Client: The target is an SRPBCC domain-containing protein from Gammaproteobacteria, and the sequence may be one domain of it: MRRELFADVTIAARPDEVWHVLVDLSSWPRWNPVVREVDGQLETGHMLSLTVEEGGRSRRLQAECMRVLPAQELSWLRRWHVPGLLDSEERLVLEEVEEGATRLLVRQRLSGILLPFLWRRLRPRLGRAGWQVAKAVKAAAEQ
The binder is a nanobody of 113 residues, numbered sequentially along the chain, and it starts as: EVQLVESGGGVVQPGGSLRLSCVASRIDFRTATMAWYRQTPGNQRDWLATITAVGFTVYADSVKGRFTVSRDNAKNTVYLQMNSLRPEDTALYYCRDVLDDYWGQGTLVTVSS

A model of the two together, with the target as the first chain:
Amino acid sequence: MRRELFADVTIAARPDEVWHVLVDLSSWPRWNPVVREVDGQLETGHMLSLTVEEGGRSRRLQAECMRVLPAQELSWLRRWHVPGLLDSEERLVLEEVEEGATRLLVRQRLSGILLPFLWRRLRPRLGRAGWQVAKAVKAAAEQ
Amino acid sequence: EVQLVESGGGVVQPGGSLRLSCVASRIDFRTATMAWYRQTPGNQRDWLATITAVGFTVYADSVKGRFTVSRDNAKNTVYLQMNSLRPEDTALYYCRDVLDDYWGQGTLVTVSS
């Protein structure tokens, strides 16, 4: 079973400008209300450790960096550490839609045998987080 | 504040049985997916079993047939019935609210003669 979530915004900035915001990991605590801290390197195959804020508490997530395509895509596999819920793919995709404007797509794909039992609770949480990240990147890139 | 409190651990001989309990407070237990893990010193926590809100269960191969996870929604409690215990089952046993990532403090199970 597979489910997908999408959030997108149009950003009044070039793709390379948005990319700079995304890859400056040390800046994330200043603009990202969901991911407060990232440890690791943005290189394919490297492990990232993310500190996220959900429901007023902080927690640590594990992710494997997948794609780092300058001004195009940053993606990772989020590890759930629960057999039956496969690692979820999370993608930040940039597309120039006109000169000086970039569309950011935040895509989350989940799959696994447990997903039908978890989706009712996962969908609103992950959907909200995706939109919060998209809006935050827009705000940071347009400042 | 959310609390998960494990109990029922102790010392038991090989071949013996124990029933662990995990009482949850201040979570919506009826919709929670709960899991059991165990940990030995110097190692990561090993997943053992998961039970969904509707009672669907999944087990690790290492414990399938010996351990049974169950829940009592009226008591906000998840159980782990452990049978045919072996010395390698000696560990600190934790329950977890899988989606919100809450953990208990653990209950120690020692299997020795």
């Amino acid at each position: 079973m597979r489910r997908e979530l999408f959030a997108d915004v149009t950003i009044a900035a070039r793709p390379d400008e948005v990319w700079h915001v995304l890859v400056d990991l040390s800046s994330w605590p200043r603009w990202n209300p969901v991911v407060r801290e990232v440890d690791g390197q943005l290189e394919t195959g490297h492990m990232l450790s993310l500190t996220v804020e959900e429901g007023g508490r902080s927690r640590r997530l594990q992710a494997e960096c997948m794609r780092v395509l300058p001004a195009q895509e940053l993606s990772w596999l989020r590890r759930w550490h629960v057999p039956g819920l496969l690692d979820s793919e999370e993608r930040l995709v940039l597309e120039e839609v006109e000169e000086g404007a970039t569309r950011l797509l935040v895509r989350q794909r989940l799959s696994g045998i447990l997903l039908p039992f978890l989706w009712r609770r996962l969908r609103p949480r992950l959907g909200r987080a995706g939109w919060q990240v998209a809006k935050a990147v827009k705000a940071a890139a347009e400042q | 504040e959310v609390q998960l409190v494990e109990s029922g651990g102790g010392v038991v001989q090989p071949g013996g049985s124990l029933r662990l309990s995990c009482v949850a407070s201040r979570i919506d237990f009826r919709t929670a997916t709960m899991a059991w893990y165990r940990q030995t010193p110097g190692n990561q926590r090993d997943w053992l079993a998961t039970i969904t809100a509707v009672g669907f269960t999944v087990y690790a191969d290492s414990v399938k047939g010996r351990f049974t996870v169950s829940r009592d929604n009226a008591k906000n409690t998840v159980y782990l019935q452990m049978n045919s215990l072996r010395p390698e089952d000696t560990a600190l046993y934790y329950c977890r609210d899988v989606l919100d990532d809450y953990w208990g403090q653990g209950t120690l199970v020692t299997v020795s003669s």
Where on the target does it sit, and which residues do the work?

Consultant: Every effect on binding I describe comes from a structure prediction model, not from a laboratory test, and the poses are modelled too. The site combines greasy and positively charged surface. The target's Trp80, His81, Val82, Leu85, Leu86, Ile113 and Leu114 lie in loops, Phe117, Leu118, Arg121, Leu122 and Arg125 in helices, and Arg57 and Arg59 in strands.

In the starting nanobody, Leu99 in CDR3 packs against Leu118, Arg121 and Leu122, and its backbone hydrogen-bonds to Arg125. Nearby, Asp100 forms salt bridges with Arg121 and Arg125, while Val98 touches Val82. In CDR2, Phe56 packs on Ile113, Leu114 and Phe117, and Thr52 and Val54 also meet Phe117. That nanobody is the current lead until a mutant beats it.

Client: Begin in CDR3. Explain what Leu99Glu does to the binding of the nanobody.

Consultant: It is predicted to impair binding, by a large margin, so the current lead stays. Leu99 sits among the target's Leu118, Leu122 and Arg121. With Glu99 the model no longer settles on a confident pose, so there are no new contacts to compare. A likely reason is that a charged side chain suits the two leucines poorly, even with arginines nearby.

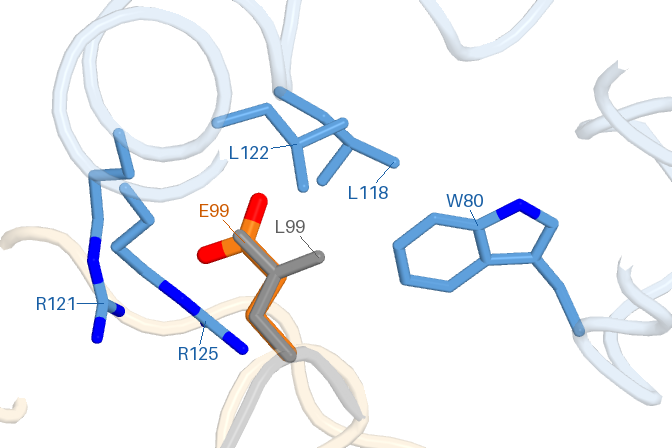
Leu99Glu laid onto the earlier design's pose, with the old side chain gray, the new one orange and the target's Trp80, Leu118, Arg121, Leu122 and Arg125 blue. Throughout, dashed lines are the polar contacts of just the one model drawn; the text goes by what most predictions agree on, which may be fewer bonds.

Client: Now CDR2. Determine whether binding rises after Thr52Ile.

Consultant: No, the prediction is a large fall, and the lead is unchanged. Thr52 packs on the target's Phe117, and the model gives Ile52 no dependable placement. Isoleucine is greasier than threonine, which might seem to suit a phenylalanine, so the contacts alone don't explain the loss. Its extra bulk may be hard to fit.

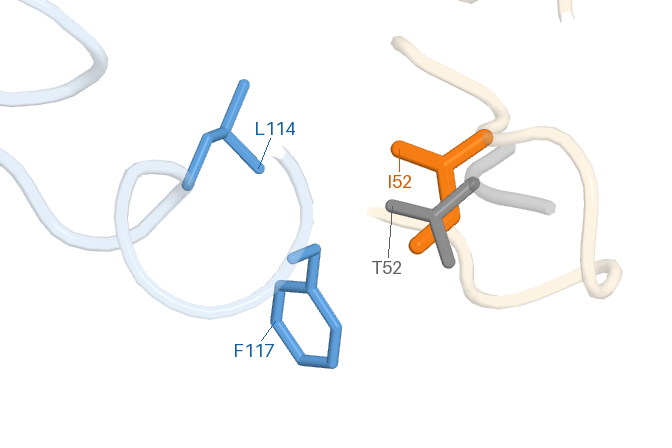
Thr52Ile, with the target's Leu114 and Phe117 drawn.

Client: If Val58Trp were made, also in CDR2, would you call the result a stronger or weaker binder?

Consultant: Weaker, and much weaker by the model's reckoning, so it is not carried forward. Val58 only grazes the target's Leu114 in the lead. Trp58 leaves the model without a trustworthy docked arrangement. Tryptophan is far larger than valine, and that added size is the probable difficulty.

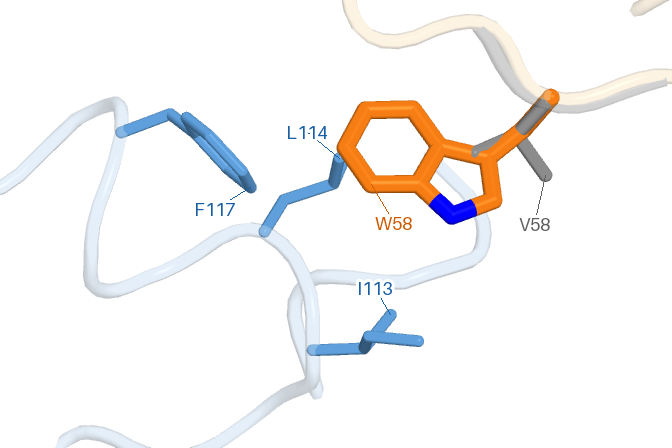
Val58Trp laid onto the earlier design's pose, with the target's Ile113, Leu114 and Phe117 drawn.

Client: Back to position 99, this time removing the side chain. Would Leu99Gly strengthen how the nanobody grips the target?

Consultant: No, it is predicted to weaken the grip severely, and Leu99 stays. Glycine has no side chain to cover the target's Leu118, Arg121 and Leu122, and the pose becomes too uncertain to read. The loss of greasy surface probably matters here, and glycine may also loosen the loop.

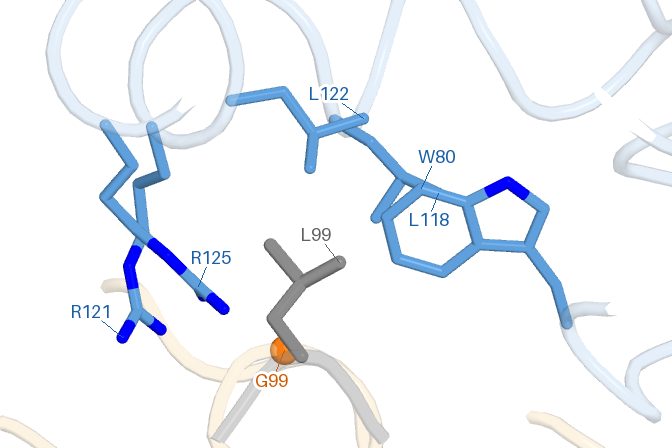
Leu99Gly laid onto the earlier design's pose, with the target's Trp80, Leu118, Arg121, Leu122 and Arg125 drawn.

Client: Thr50 is at the start of CDR2. What's the binding outcome of Thr50Lys?

Consultant: A large reduction, according to the model; the lead does not change. Thr50 makes only light contact with the target's Val82 and Leu114. With Lys50, no reliable binding mode emerges. The replacement brings a long, charged side chain towards two greasy residues, which is a plausible reason for the drop.

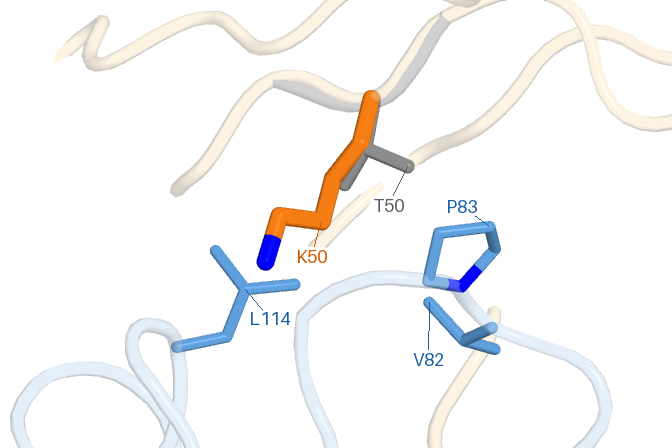
Thr50Lys laid onto the earlier design's pose, with the target's Val82, Pro83 and Leu114 drawn.

Client: Phe56 has more contact than its CDR2 neighbours. Explain what Phe56Arg does to binding.

Consultant: It is expected to impair binding greatly, and the replacement is dropped. Phe56 packs on the target's Ile113, Leu114 and Phe117, an entirely greasy group. Arg56 leaves the predicted complex unresolved. Arginine's charge is probably a poor match for those neighbours, and none of them offers an opposite charge.

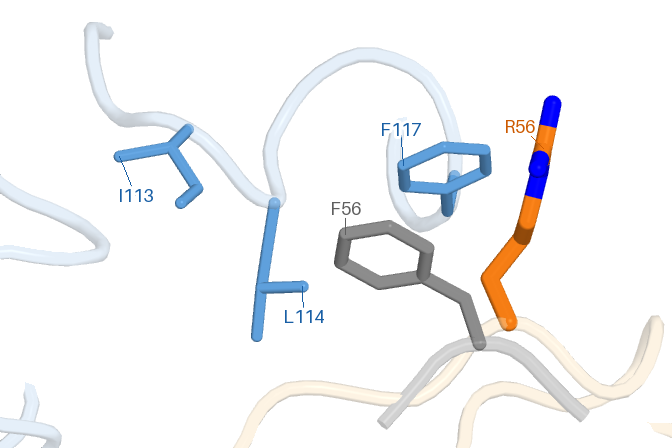
Phe56Arg, with the target's Ile113, Leu114 and Phe117 drawn.

Client: And without the charge? Determine whether binding rises after Phe56Ser.

Consultant: No, it falls, again by a large predicted margin, and Phe56 remains. Serine is small and polar, so it can offer little to Ile113, Leu114 and Phe117, and the model finds no firm pose for it. Losing the greasy bulk is the likely cost.

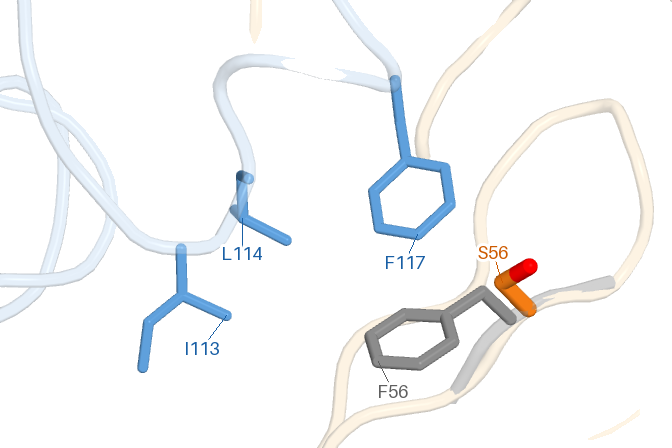
Phe56Ser, with the target's Ile113, Leu114 and Phe117 drawn.

Client: Then keep the position greasy but make it smaller. If Phe56Val were made, would the result be a stronger or weaker binder?

Consultant: Weaker, by a plain margin in the prediction, so the lead still stands. This mutant does keep a readable pose. Val56 still packs on the target's Phe117 but gives up Ile113 and Leu114. The natural inference is that valine has the right character but is too small to cover all three.

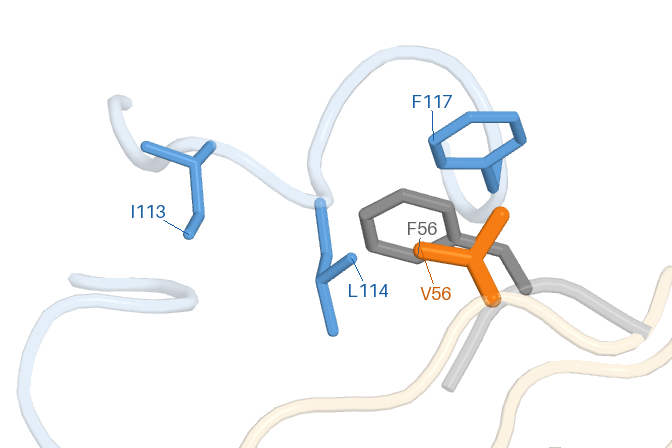
Phe56Val, with the target's Ile113, Leu114 and Phe117 drawn.

Client: Return to 99 with another flexible, greasy residue. Would Leu99Met strengthen the nanobody's hold on the target?

Consultant: No, the model expects a much weaker hold, and leucine is retained. Leu99 packs on the target's Leu118, Arg121 and Leu122, and methionine is also greasy and of similar size. Even so, Met99 yields no confident placement. The contacts don't explain so large a loss. The pocket may simply be particular about shape.

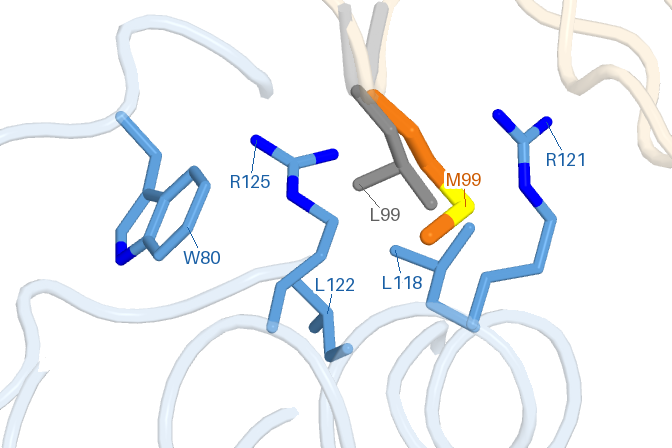
Leu99Met laid onto the earlier design's pose, with the target's Trp80, Leu118, Arg121, Leu122 and Arg125 drawn.

Client: Arg96 is at the start of CDR3. What's the binding outcome of Arg96Lys?

Consultant: An improvement, plain in the prediction, so Arg96Lys is carried forward and this mutant becomes the current lead. Arg96 lightly touches the target's Trp80, His81 and Val82, whereas Lys96 has no steady contact with the target at all.

The changes appear around it. The nanobody's Trp47 and Val98 now pack on Trp80, and Asp97 gains a salt bridge with Arg121. In exchange, the backbone hydrogen bonds from Thr31 to Arg121 and from Asp100 to Arg57 are lost. The benefit therefore looks indirect: the positive charge is kept, and a slightly different side chain may let its neighbours settle better.

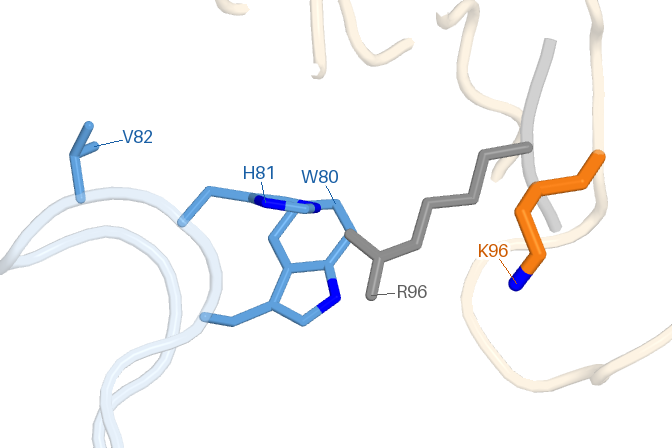
Arg96Lys, with the target's Trp80, His81 and Val82 drawn.

Client: In that new lead, explain what Asp101Arg does to binding.

Consultant: It is predicted to impair binding heavily, and the lead keeps Asp101. There, Asp101 packs on the target's Arg59 and forms a salt bridge with it. Arg101 gives no settled pose. Reversing the charge sets positive against positive, which probably accounts for much of the loss.

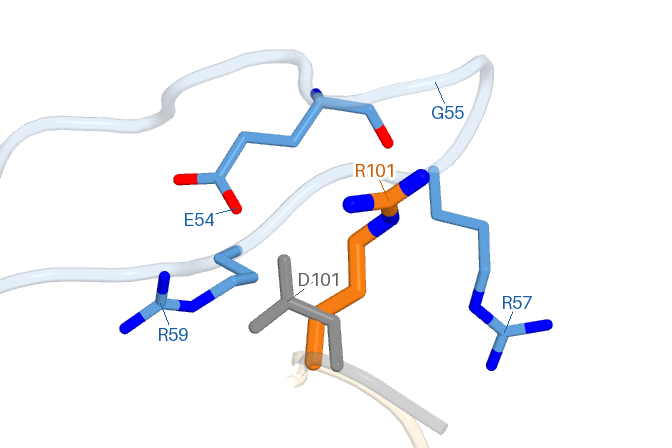
Asp101Arg, with the target's Glu54, Gly55, Arg57 and Arg59 drawn.

Client: The background has changed, so Thr52Ile deserves a second look. Determine whether binding rises after it now.

Consultant: No, the model again predicts a steep fall, and the lead is kept. Thr52 still packs on the target's Phe117, and Ile52 still leaves the pose undefined. Lys96 does not rescue the replacement. Excess bulk remains a possible reason, though the contacts don't prove it.

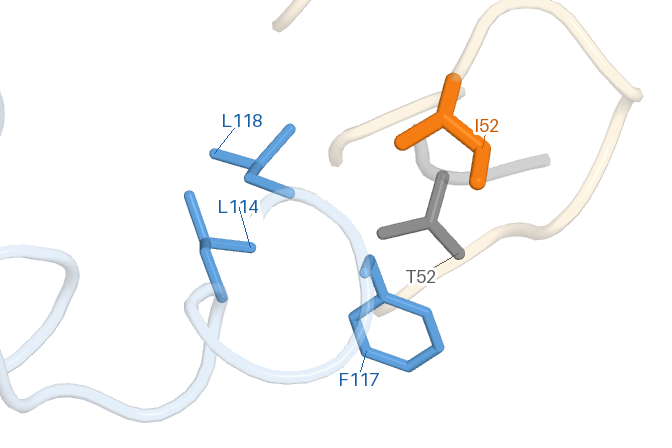
Thr52Ile in the newer background, with the target's Leu114, Phe117 and Leu118 drawn.

Client: If Leu99Ile were made, with the same atoms branched differently, would you call the result a stronger or weaker binder?

Consultant: Weaker, by a plain predicted margin, so Leu99 stays. Ile99 still packs on the target's Leu118 and Leu122, but it loses Arg121 and the backbone hydrogen bond to Arg125.

The surroundings shift too. Trp47 and Val98 come off Trp80, and Asp97 loses its salt bridge with Arg121, while the backbone hydrogen bonds of Thr31 to Arg121 and Asp100 to Arg57 return. Those are the very contacts that changed with Arg96Lys, now reversed. Isoleucine's different shape seems to be enough to disturb the loop.

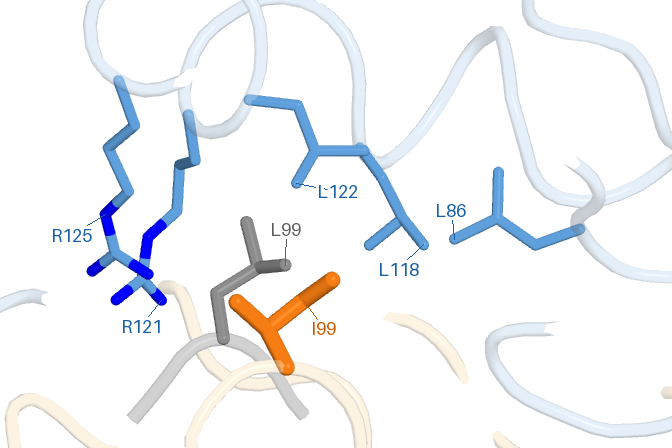
Leu99Ile, with the target's Leu86, Leu118, Arg121, Leu122 and Arg125 drawn.

Client: Thr50Ser is a small trim. Would it strengthen how the nanobody grips the target?

Consultant: No, it is predicted to weaken the grip by a large margin, and Thr50 is kept. In the current lead Thr50 packs on the target's Leu114, and Ser50 merely brushes it. Elsewhere Thr33 leaves Leu118, and Trp47 leaves both Trp80 and His81, though Val98 picks up His81. Serine lacks threonine's methyl group, so less greasy contact is expected, but that alone hardly explains so large a drop.

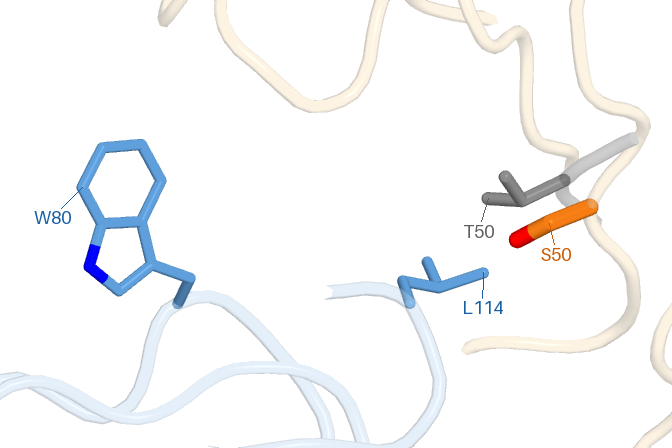
Thr50Ser, with the target's Trp80 and Leu114 drawn.

Client: Val98 is next to the critical leucine in CDR3. What's the binding outcome of Val98Phe?

Consultant: An improvement, again a plain one by prediction. Val98Phe joins Arg96Lys in the current lead. Val98 packs on the target's Trp80 and Leu118. Phe98 keeps both and adds His81, Leu85, Leu86 and Leu114. Two contacts disappear, Trp47 with Trp80 and Phe56 with Leu114. The larger aromatic side chain probably pays for them by covering more of this greasy surface.

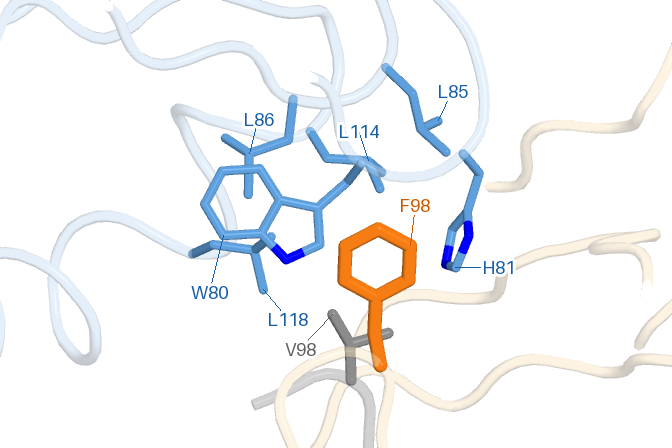
Val98Phe, with the target's Trp80, His81, Leu85, Leu86, Leu114 and Leu118 drawn.

Client: With Phe98 in place, explain what Asp97Arg does to binding.

Consultant: It is predicted to impair binding by a large margin, so Asp97 stays. Asp97 forms a salt bridge with the target's Arg121. Arg97 still packs on Arg121, but it now presents a like charge at close quarters. Leu99 also moves off Arg121 and onto Leu86. Repulsion in place of attraction is the simplest explanation.

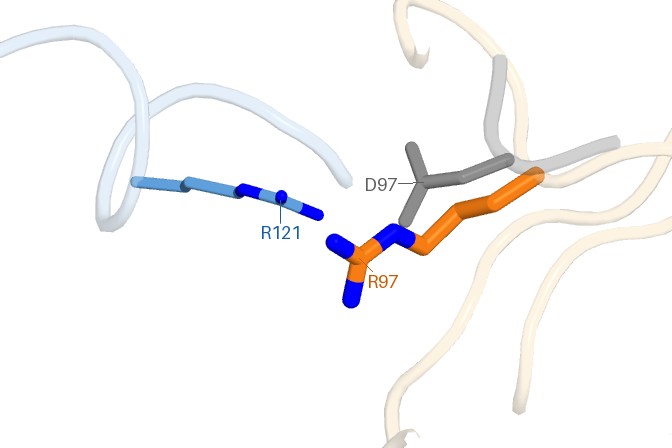
Asp97Arg, with the target's Arg121 drawn.

Client: Position 56 again, keeping the ring. Determine whether binding rises after Phe56Tyr.

Consultant: No, it stays about flat in the prediction, and the lead keeps Phe56. Phe56 packs on the target's Ile113 and Phe117 in this background, and Tyr56 packs on the same two. Tyrosine retains the aromatic ring, and its added hydroxyl appears to bring neither a clear gain nor a clear cost.

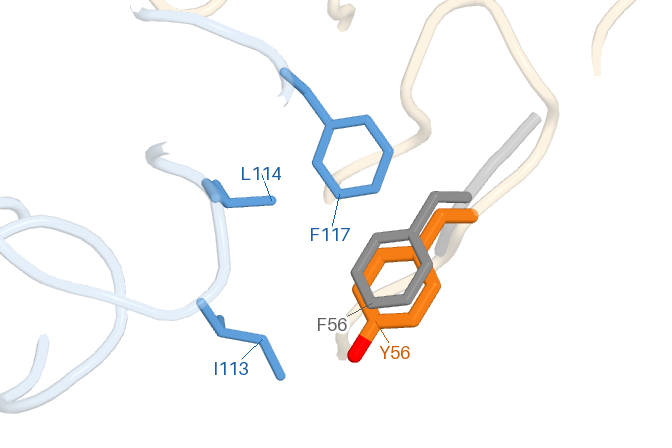
Phe56Tyr, with the target's Ile113, Leu114 and Phe117 drawn.

Client: And a neutral version of Asp97? If Asp97Asn were made, would the result be a stronger or weaker binder?

Consultant: Weaker, by a plain predicted margin, and it is not adopted. Asn97 has no steady contact with the target, so the salt bridge to Arg121 is gone. Thr31 gains a hydrogen bond to Arg121 and Phe56 regains Leu114, yet these don't make up the difference. Asparagine is close to aspartate in size but carries no charge, which suggests that the charge itself matters.

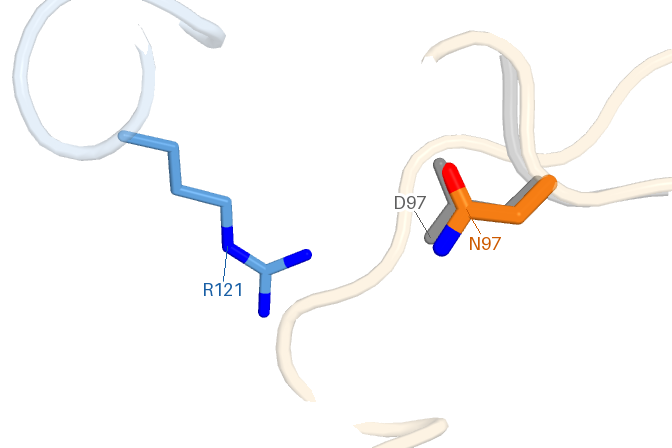
Asp97Asn, with the target's Arg121 drawn.

Client: Which design stands as the overall best, and how does it compare with the start?

Consultant: It is the lead carrying Arg96Lys+Val98Phe, predicted to bind far better than the starting nanobody, with a confident modelled interface. Its sequence is: EVQLVESGGGVVQPGGSLRLSCVASRIDFRTATMAWYRQTPGNQRDWLATITAVGFTVYADSVKGRFTVSRDNAKNTVYLQMNSLRPEDTALYYCKDFLDDYWGQGTLVTVSS

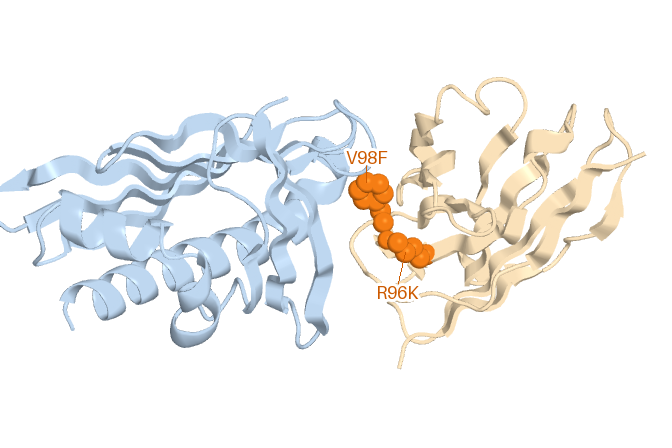
The whole final complex, with the target pale blue, the nanobody pale orange and the side chains at positions 96 and 98, which differ from the start, as orange spheres.

Client: So what does this target want from a binder?

Consultant: The predictions favor greasy side chains of the right shape at the centre, with negative charge facing the target's arginines.

At position 99, keep leucine: glutamate, glycine, methionine and isoleucine all lose, so greasiness alone is not enough. At 98, a large aromatic is favored over valine, because it spans the surface from Trp80 to Leu118. That was tested only with Lys96 present. At 56, keep an aromatic ring. Phenylalanine and tyrosine come out level, valine is weaker, and serine and arginine are much worse.

Facing the arginines, position 97 wants aspartate for Arg121, since losing the charge hurts and reversing it hurts more. Position 101 also favors aspartate, near Arg59, though arginine is the only alternative tried. Asp100 reaches Arg121 as well, but no replacement probes it.

Along CDR2, keep threonine at 50 and 52. Lysine and serine both fail at 50, and isoleucine fails at 52 in two backgrounds. Avoid tryptophan at 58. At 96, lysine is favored over arginine, apparently through its effect on neighbouring residues, so treat that as a finding about this loop and not a general rule.

Above all, avoid positive charge against the arginines, charged side chains in the greasy patch, and the assumption that a conservative swap is a safe one.